Sequential substitutions in a nanobody against the reductase component of 4-hydroxyphenylacetate 3-monooxygenase

The target was the reductase component of 4-hydroxyphenylacetate 3-monooxygenase from Pseudomonadota, possibly one domain of it.

Target sequence: MNDTPLKDDMLQAMRRLAKSVTIITTSNGQQRFAMSATAVDSLSTEPPSLLICVNKTASLHAVLDAGADFCVNILGLQQEELSHLCSGPIKGEARFQRGDWRQSEDGIPYLADAQSAILCQQDGKFSYGTHSIFIGRIRQIHNSEEITPLVYLNGAYTTTAATPLAVAG

Starting nanobody, with residues numbered sequentially along the chain, as in the target: EVQLVESGGGLVQAGESLRLSCAASGSIAGANLVGWYRQPPGKQREGVAAIIGGTLPAYAESVKGRFAISKANAKNTVYLQMNSLRPEDTAVYYCKVLTRNAEYWGQGTQVTVSS

Here is the predicted structure of the unmutated complex.
Amino acid sequence: MNDTPLKDDMLQAMRRLAKSVTIITTSNGQQRFAMSATAVDSLSTEPPSLLICVNKTASLHAVLDAGADFCVNILGLQQEELSHLCSGPIKGEARFQRGDWRQSEDGIPYLADAQSAILCQQDGKFSYGTHSIFIGRIRQIHNSEEITPLVYLNGAYTTTAATPLAVAG
Amino acid sequence: EVQLVESGGGLVQAGESLRLSCAASGSIAGANLVGWYRQPPGKQREGVAAIIGGTLPAYAESVKGRFAISKANAKNTVYLQMNSLRPEDTAVYYCKVLTRNAEYWGQGTQVTVSS
Repeated sequence: MNDTPLKDDMLQAMRRLAKSVTIITTSNGQQRFAMSATAVDSLSTEPPSLLICVNKTASLHAVLDAGADFCVNILGLQQEELSHLCSGPIKGEARFQRGDWRQSEDGIPYLADAQSAILCQQDGKFSYGTHSIFIGRIRQIHNSEEITPLVYLNGAYTTTAATPLAVAG
Repeated sequence: EVQLVESGGGLVQAGESLRLSCAASGSIAGANLVGWYRQPPGKQREGVAAIIGGTLPAYAESVKGRFAISKANAKNTVYLQMNSLRPEDTAVYYCKVLTRNAEYWGQGTQVTVSS
């Protein structure tokens, strides 16, 4: 049994971890699902792959648990409203009423003007605690020209500094 | 270049245990995912258990509490302890190692659980 002080310390530690904001999207063939998420990370470049961590109580969890493919939509600065919509009390199809949502060949929603829309074939699902981990084998990527990500840090939306710490060639 | 060789499969009765081993020809300490997948008869290959990020063991819901994954980095070996086996656990079991830039699979070992 973990005691309350350690859980509180973990929550405080996580506020220090800056994360790109994403929207995870999927479909069961009848309905579309979207959820704001920051628990996304790259896994390998060969094959190109990533993972996502999804709370078992999220509405799209059951769809992913059934084996559905998904998209990781990395949001840009101008898309904070979409993140609020897909993390708030509005559920279901209403989450798709804002944004330039398109559909892949396989019926998976993706955000056409995202910083990146990363279409994944599910390649493993695993459970830990309150969450499931889904492995995505990347099938297709749509990148925007500029890199201007929406960031979540210390309970608030923000962005990166204007001046890079290291010069990129 | 890593080669993976599974062993420990076989025919067992429901309720019994097996331990699978996967010997790697090279280091697995830095792998992004080390784990076990299985392919039941007539079905697609599915994840069973994995050590993600070098330290985090995670399991398919259907095997949680019955199976345990571990690795011995010094021996370049991954293990899967399978307890309380059921007929639906019947499958070819594959070892997988995913590094930052390569995916390696073993040849598979058959596990058959009879009722």

Nothing here was measured in a laboratory: the structures are computed models, and each effect was called from how favorably a structure prediction model judged the interface.

Trial 1 made a single substitution in the starting design, R100F, in CDR3. The backbone of R100 hydrogen-bonded to S44 and T45 of the target, and no contact was recorded for its charged side chain. Binding to the target was examined for the R100F variant, and the predicted result was a large loss relative to the starting design, which remained the best design so far. The model gave no reliable placement for F100. The old contacts, made by the backbone, do not explain why exchanging a charged side chain for an aromatic one should cost so much.

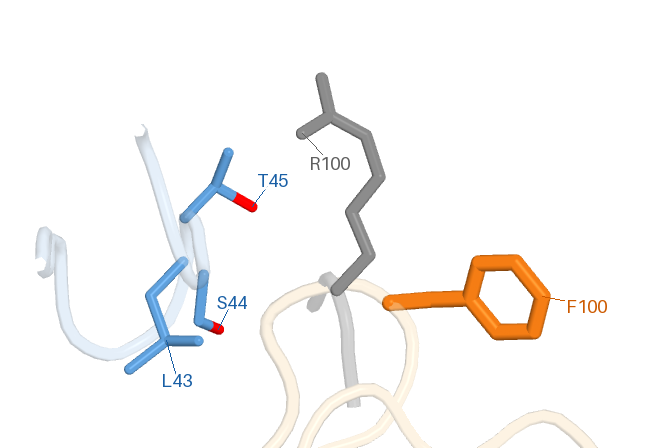
Close-up of R100F, laid onto the earlier design's pose, with the old side chain in gray, the new one in orange and target residues L43, S44 and T45 in blue. Throughout, dashed lines are the polar contacts of just the one model drawn; the description keeps to bonds found in a majority of the models.

Trial 2 combined G53L in CDR2 with R100F and N101H in CDR3, again on the starting design. G53 had no steady contact with the target, R100 held S44 and T45 through its backbone, and N101 only grazed target residues S44, T45 and E46. The triple variant was classified as affinity-enhancing by prediction, a plain gain, and it became the best design so far. L53 now lay against target residues L43 and L51, F100 kept the backbone hydrogen bonds and added contact with T45, and H101 still only grazed its neighbors. The binder's I52 also gained contact with F126 of the target. A greasy leucine facing two target leucines is a plausible contributor, but G53L and N101H were not separated. R100F had failed alone, so its success here probably depended on one or both companions.

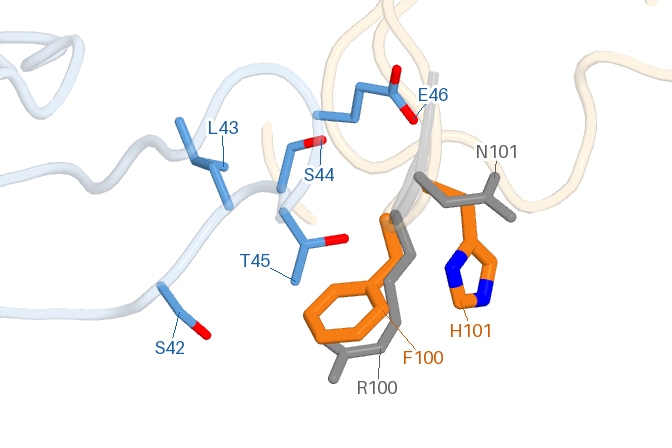
Close-up of R100F and N101H, with target residues S42, L43, S44, T45 and E46.

Trial 3 tested A58N and Y59V in CDR2 together with H101K in CDR3. A58 lightly touched target residues F126, S127 and Y128, the backbone of Y59 paired with that of S127, and H101 grazed S44, T45 and E46. Recognition of the target was predicted to be far poorer than in the best design so far, so none of the three was kept. No dependable pose emerged at any of the changed positions. The larger, polar asparagine may have suited the space near F126 poorly, or the loss of the tyrosine ring may have mattered; the trial cannot tell these apart.

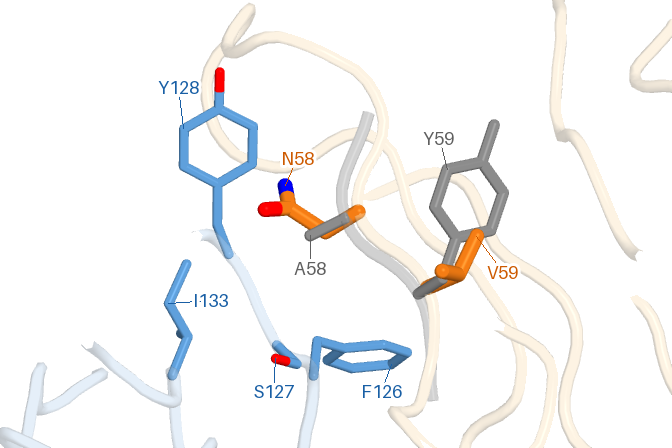
Close-up of A58N and Y59V, with target residues F126, S127, Y128 and I133.

Trial 4 joined N32R in CDR1, L56I in CDR2 and H101K in CDR3. The N32 side chain hydrogen-bonded to the backbone of the target's L43 and rested against that residue, L56 made hydrophobic contact with Y128, and H101 grazed S44, T45 and E46. For this variant, predicted binding showed a plain gain over the best design so far, and all three substitutions were carried forward. The R32 side chain reached the backbone of both S42 and L43 while keeping its contact with L43. I56 stayed against Y128, and K101 made no more contact than H101 had. The longer, polar arginine side chain offers a likely reason, though the three changes were not tested apart.

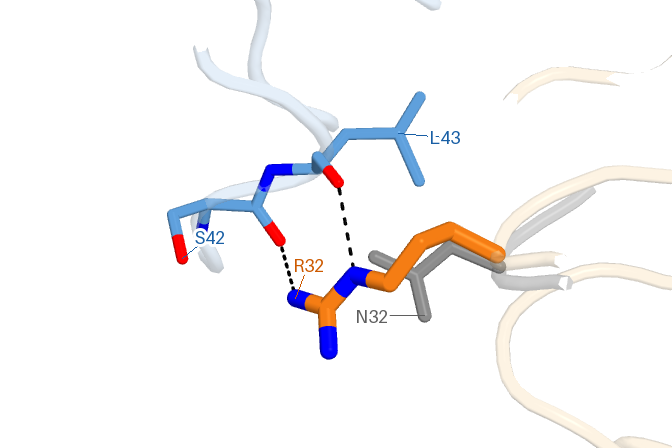
Close-up of N32R, with target residues S42 and L43.

Trial 5 brought together I56V and A58N in CDR2 and F100L in CDR3. I56 rested on the target's Y128, A58 grazed F126 and S127, and F100 combined backbone hydrogen bonds to S44 and T45 with side-chain contact to T45. The variant was classified as strongly affinity-reducing by prediction, and the best design so far stood. The model no longer placed these residues with confidence. Valine and leucine are both still hydrophobic, so the bulkier, polar N58 is a reasonable suspect, but the combination leaves that unproven.

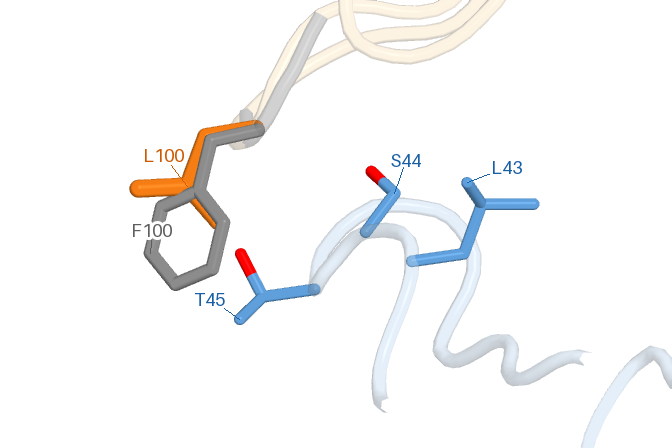
Close-up of F100L, with target residues L43, S44 and T45.

Trial 6 changed one CDR1 residue, R32P. The R32 side chain had hydrogen-bonded to the backbone of target residues S42 and L43 and lain against L43. In the R32P variant, recognition of the target was predicted to be far poorer than in the best design so far, and the substitution was dropped. P32 still touched L43, but the hydrogen bonds were gone. Proline's rigid ring, which restricts the backbone, may also have disturbed the loop.

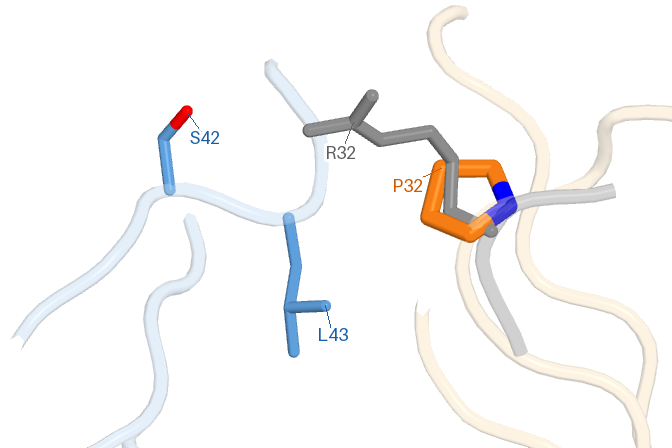
Close-up of R32P, with target residues S42 and L43.

Trial 7 substituted F100M in CDR3. F100 held S44 and T45 of the target through its backbone, and its ring touched T45. Binding was examined for the F100M variant, and the predicted result was near parity with the best design so far, which was retained. M100 preserved the backbone hydrogen bonds but shifted its side-chain contact from T45 to S44. Methionine is also large and hydrophobic, which probably explains why so little changed.

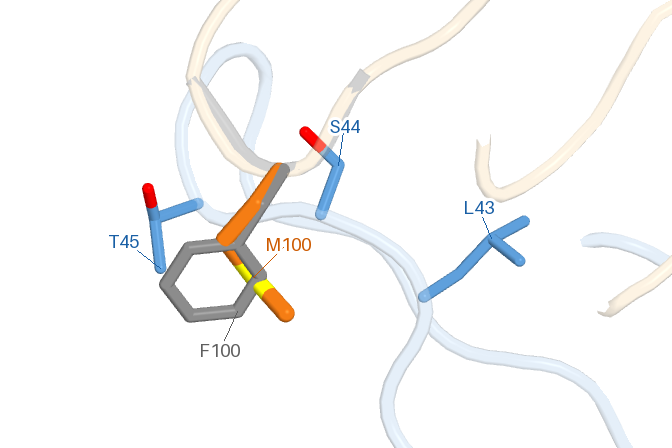
Close-up of F100M, with target residues L43, S44 and T45.

Trial 8 combined Y59R in CDR2 with L98G and A102K in CDR3. The backbone of Y59 paired with that of the target's S127, L98 made hydrophobic contact with L43 and S44, and the backbone of A102 paired with that of E46. The prediction classified the combination as strongly affinity-reducing, and nothing was carried forward. None of the three new residues could be placed reliably. Glycine has no side chain with which to replace leucine's contact with L43, a likely part of the loss, although the other two changes may share the blame.

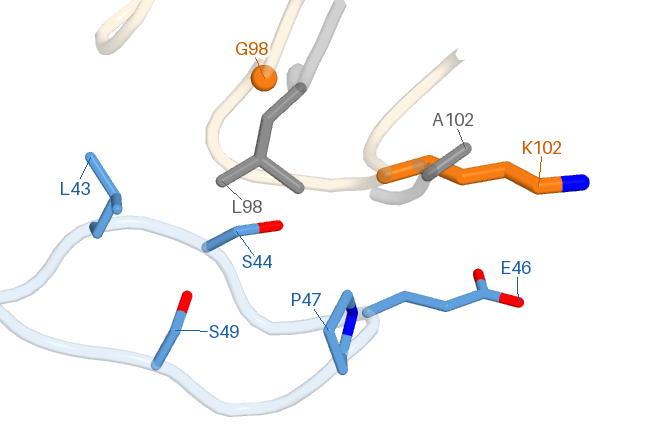
Close-up of L98G and A102K, with target residues L43, S44, E46, P47 and S49.

Trial 9 made one CDR2 substitution, A58G. A58 grazed F126 and S127 of the target. In the A58G variant, recognition of the target was predicted to be improved over the best design so far, a plain gain, and G58 was carried forward. G58 touched the same two residues just as lightly, while the neighboring P57 of the binder now rested against Y128. Removing even a methyl group may have let this stretch sit better against the target.

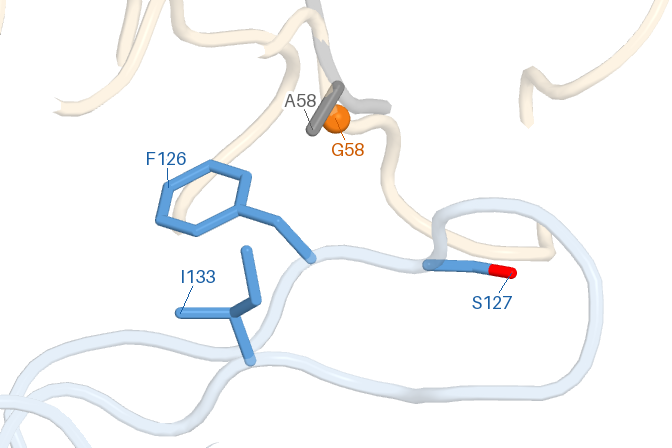
Close-up of A58G, with target residues F126, S127 and I133.

Trial 10 combined R32K in CDR1 with P57I and G58A in CDR2. The R32 side chain hydrogen-bonded to the backbone of the target's S42 and L43, P57 rested against Y128, and G58 grazed F126 and S127. Predicted binding fell far below that of the best design so far, which was kept. K32 touched L43 without the hydrogen bonds, I57 merely brushed Y128, and A58 pressed on F126, while the binder's I52 lost its own contact with F126. The weaker contacts around F126 and Y128 may account for the loss, but the trial does not divide it among the changes.

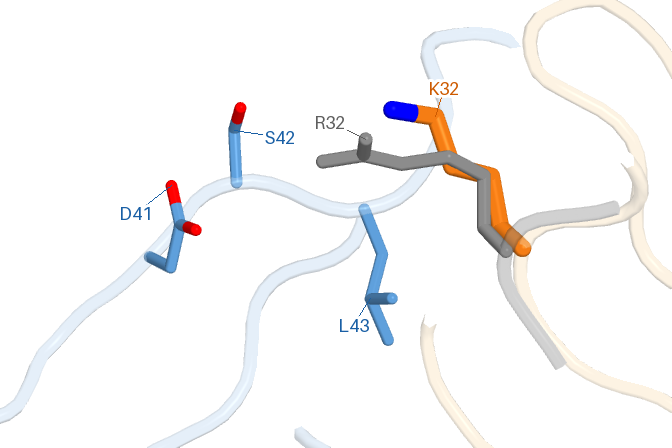
Close-up of R32K, with target residues D41, S42 and L43.

Trial 11 tested R32K alone. As before, the R32 side chain contacted L43 and hydrogen-bonded to the backbone of target residues S42 and L43. The variant was classified as roughly affinity-neutral by prediction, and R32 stayed in the best design so far. K32 retained contact with L43 but not the hydrogen bonds. Both side chains are long and positively charged, which may explain the tolerance. R32K is therefore unlikely to have caused the large loss in trial 10 by itself.

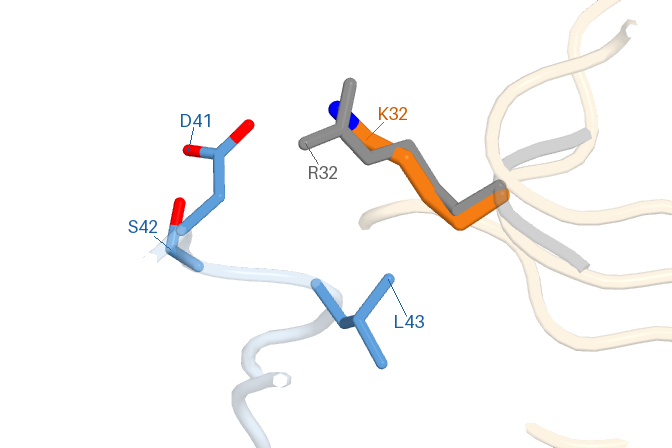
Close-up of R32K as a single substitution, with target residues D41, S42 and L43.

Trial 12 made the single CDR2 substitution G58S. G58 had only a light touch on F126 and S127 of the target. Recognition of the target by the G58S variant was predicted to be far poorer than in the best design so far, and glycine was kept. The model offered no trustworthy pose for S58. Serine's added bulk and polarity probably fit poorly at this close approach.

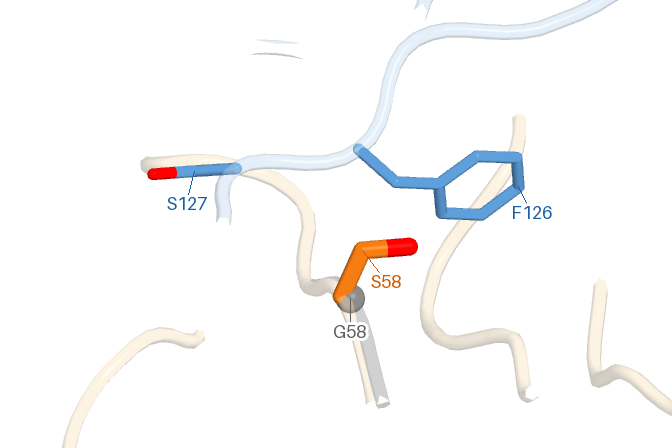
Close-up of G58S, laid onto the earlier design's pose, with target residues F126 and S127.

Trial 13 joined R32G in CDR1 with L98P and F100S in CDR3. R32 bonded through its side chain to the backbone of the target's S42 and L43, L98 covered L43 and S44, and F100 touched T45 while its backbone bonded to S44 and T45. For this variant the predicted result was a large loss relative to the best design so far, which was unchanged. The new residues had no reliable placement. Two large hydrophobic side chains and one long charged one had been cut down or replaced at once, a plausible cause that cannot be assigned to any one position.

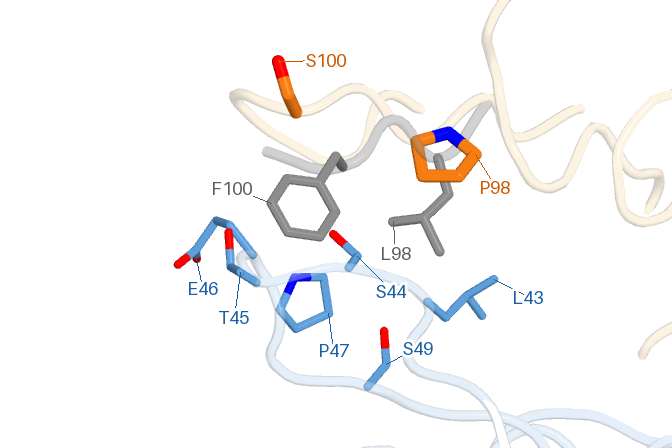
Close-up of F100S and L98P, laid onto the earlier design's pose, with target residues L43, S44, T45, E46, P47 and S49.

Trial 14 combined I56L and G58S in CDR2 with E103Y in CDR3. I56 lay against the target's Y128 and G58 grazed F126 and S127. E103 formed a salt bridge with R137, paired with E46 through its backbone and touched P47, despite lying near the like-charged D123. The prediction classified this variant as strongly affinity-reducing, so it was not adopted. All three altered residues lacked a confident position. G58S alone had already produced a large predicted loss, so it could account for this one; tyrosine's lack of the negative charge that met R137 may have added to it.

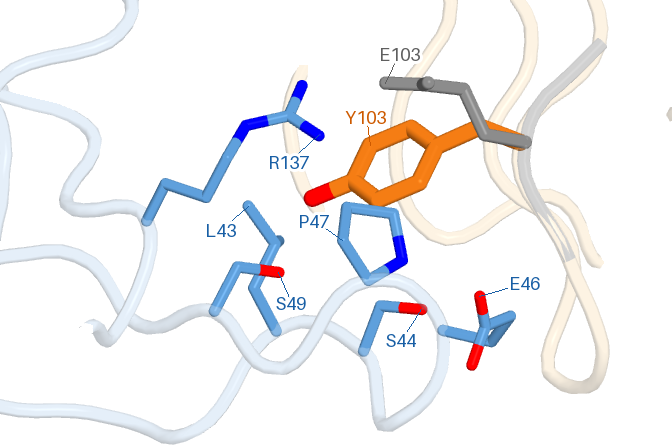
Close-up of E103Y, laid onto the earlier design's pose, with target residues L43, S44, E46, P47, S49 and R137.

Trial 15 tested L53I and Y59W in CDR2 with E103D in CDR3. L53 rested on L51 of the target, the backbone of Y59 paired with that of S127, and E103 made its salt bridge with R137 alongside its contacts with E46 and P47. Recognition of the target was predicted to be far poorer than in the best design so far, and the substitutions were discarded. Again the changed residues had no dependable pose. Aspartate keeps the negative charge but is shorter than glutamate, so a weakened link to R137 is possible; the other two changes leave this open.

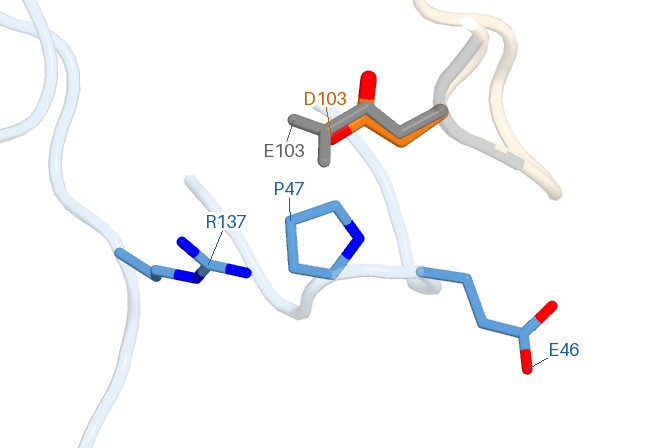
Close-up of E103D, with target residues E46, P47 and R137.

The best design overall was therefore the one from trial 9, which carried N32R, G53L, L56I, A58G, R100F and N101K relative to the start. Its binding was predicted to be far better than that of the starting design, with moderate confidence in the modelled interface.

Best design sequence: EVQLVESGGGLVQAGESLRLSCAASGSIAGARLVGWYRQPPGKQREGVAAIILGTIPGYAESVKGRFAISKANAKNTVYLQMNSLRPEDTAVYYCKVLTFKAEYWGQGTQVTVSS

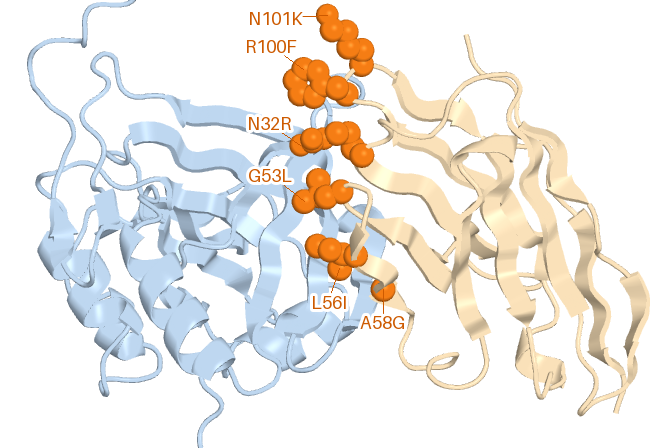
The whole final complex, with the target in pale blue, the binder in pale orange and the side chains that differ from the start as orange spheres.

For this target, the predictions favor a binder that combines hydrophobic contacts with a few well-placed charges. At position 32, a long, positively charged side chain beside S42 and L43 is favored: arginine and lysine were nearly equal, whereas proline alone was much worse. Position 58, close to F126 and S127, is best left as glycine; alanine was inferior, serine alone was far worse, and asparagine appeared only in failed combinations. Position 100 accepts phenylalanine or methionine in the improved design, but the early failure of R100F shows that this preference depends on the surrounding sequence.

The evidence is less direct elsewhere. Leucine at 53, near L51, and leucine or isoleucine at 56, against Y128, occurred in favorable designs, as did leucine at 98, against L43 and S44. Glutamate at 103 suits R137, and tyrosine at 59 sits where the backbone pairs with S127. Replacements at 59, 98 and 103 failed only in groups, so their individual costs remain unknown. K96, opposite D123, and E61, opposite K56, form salt bridges that were never tested, and keeping them is a sensible default. Overall, the predictions advise against added bulk or polarity at position 58 and proline at position 32, and they urge caution in changing several contact residues at once.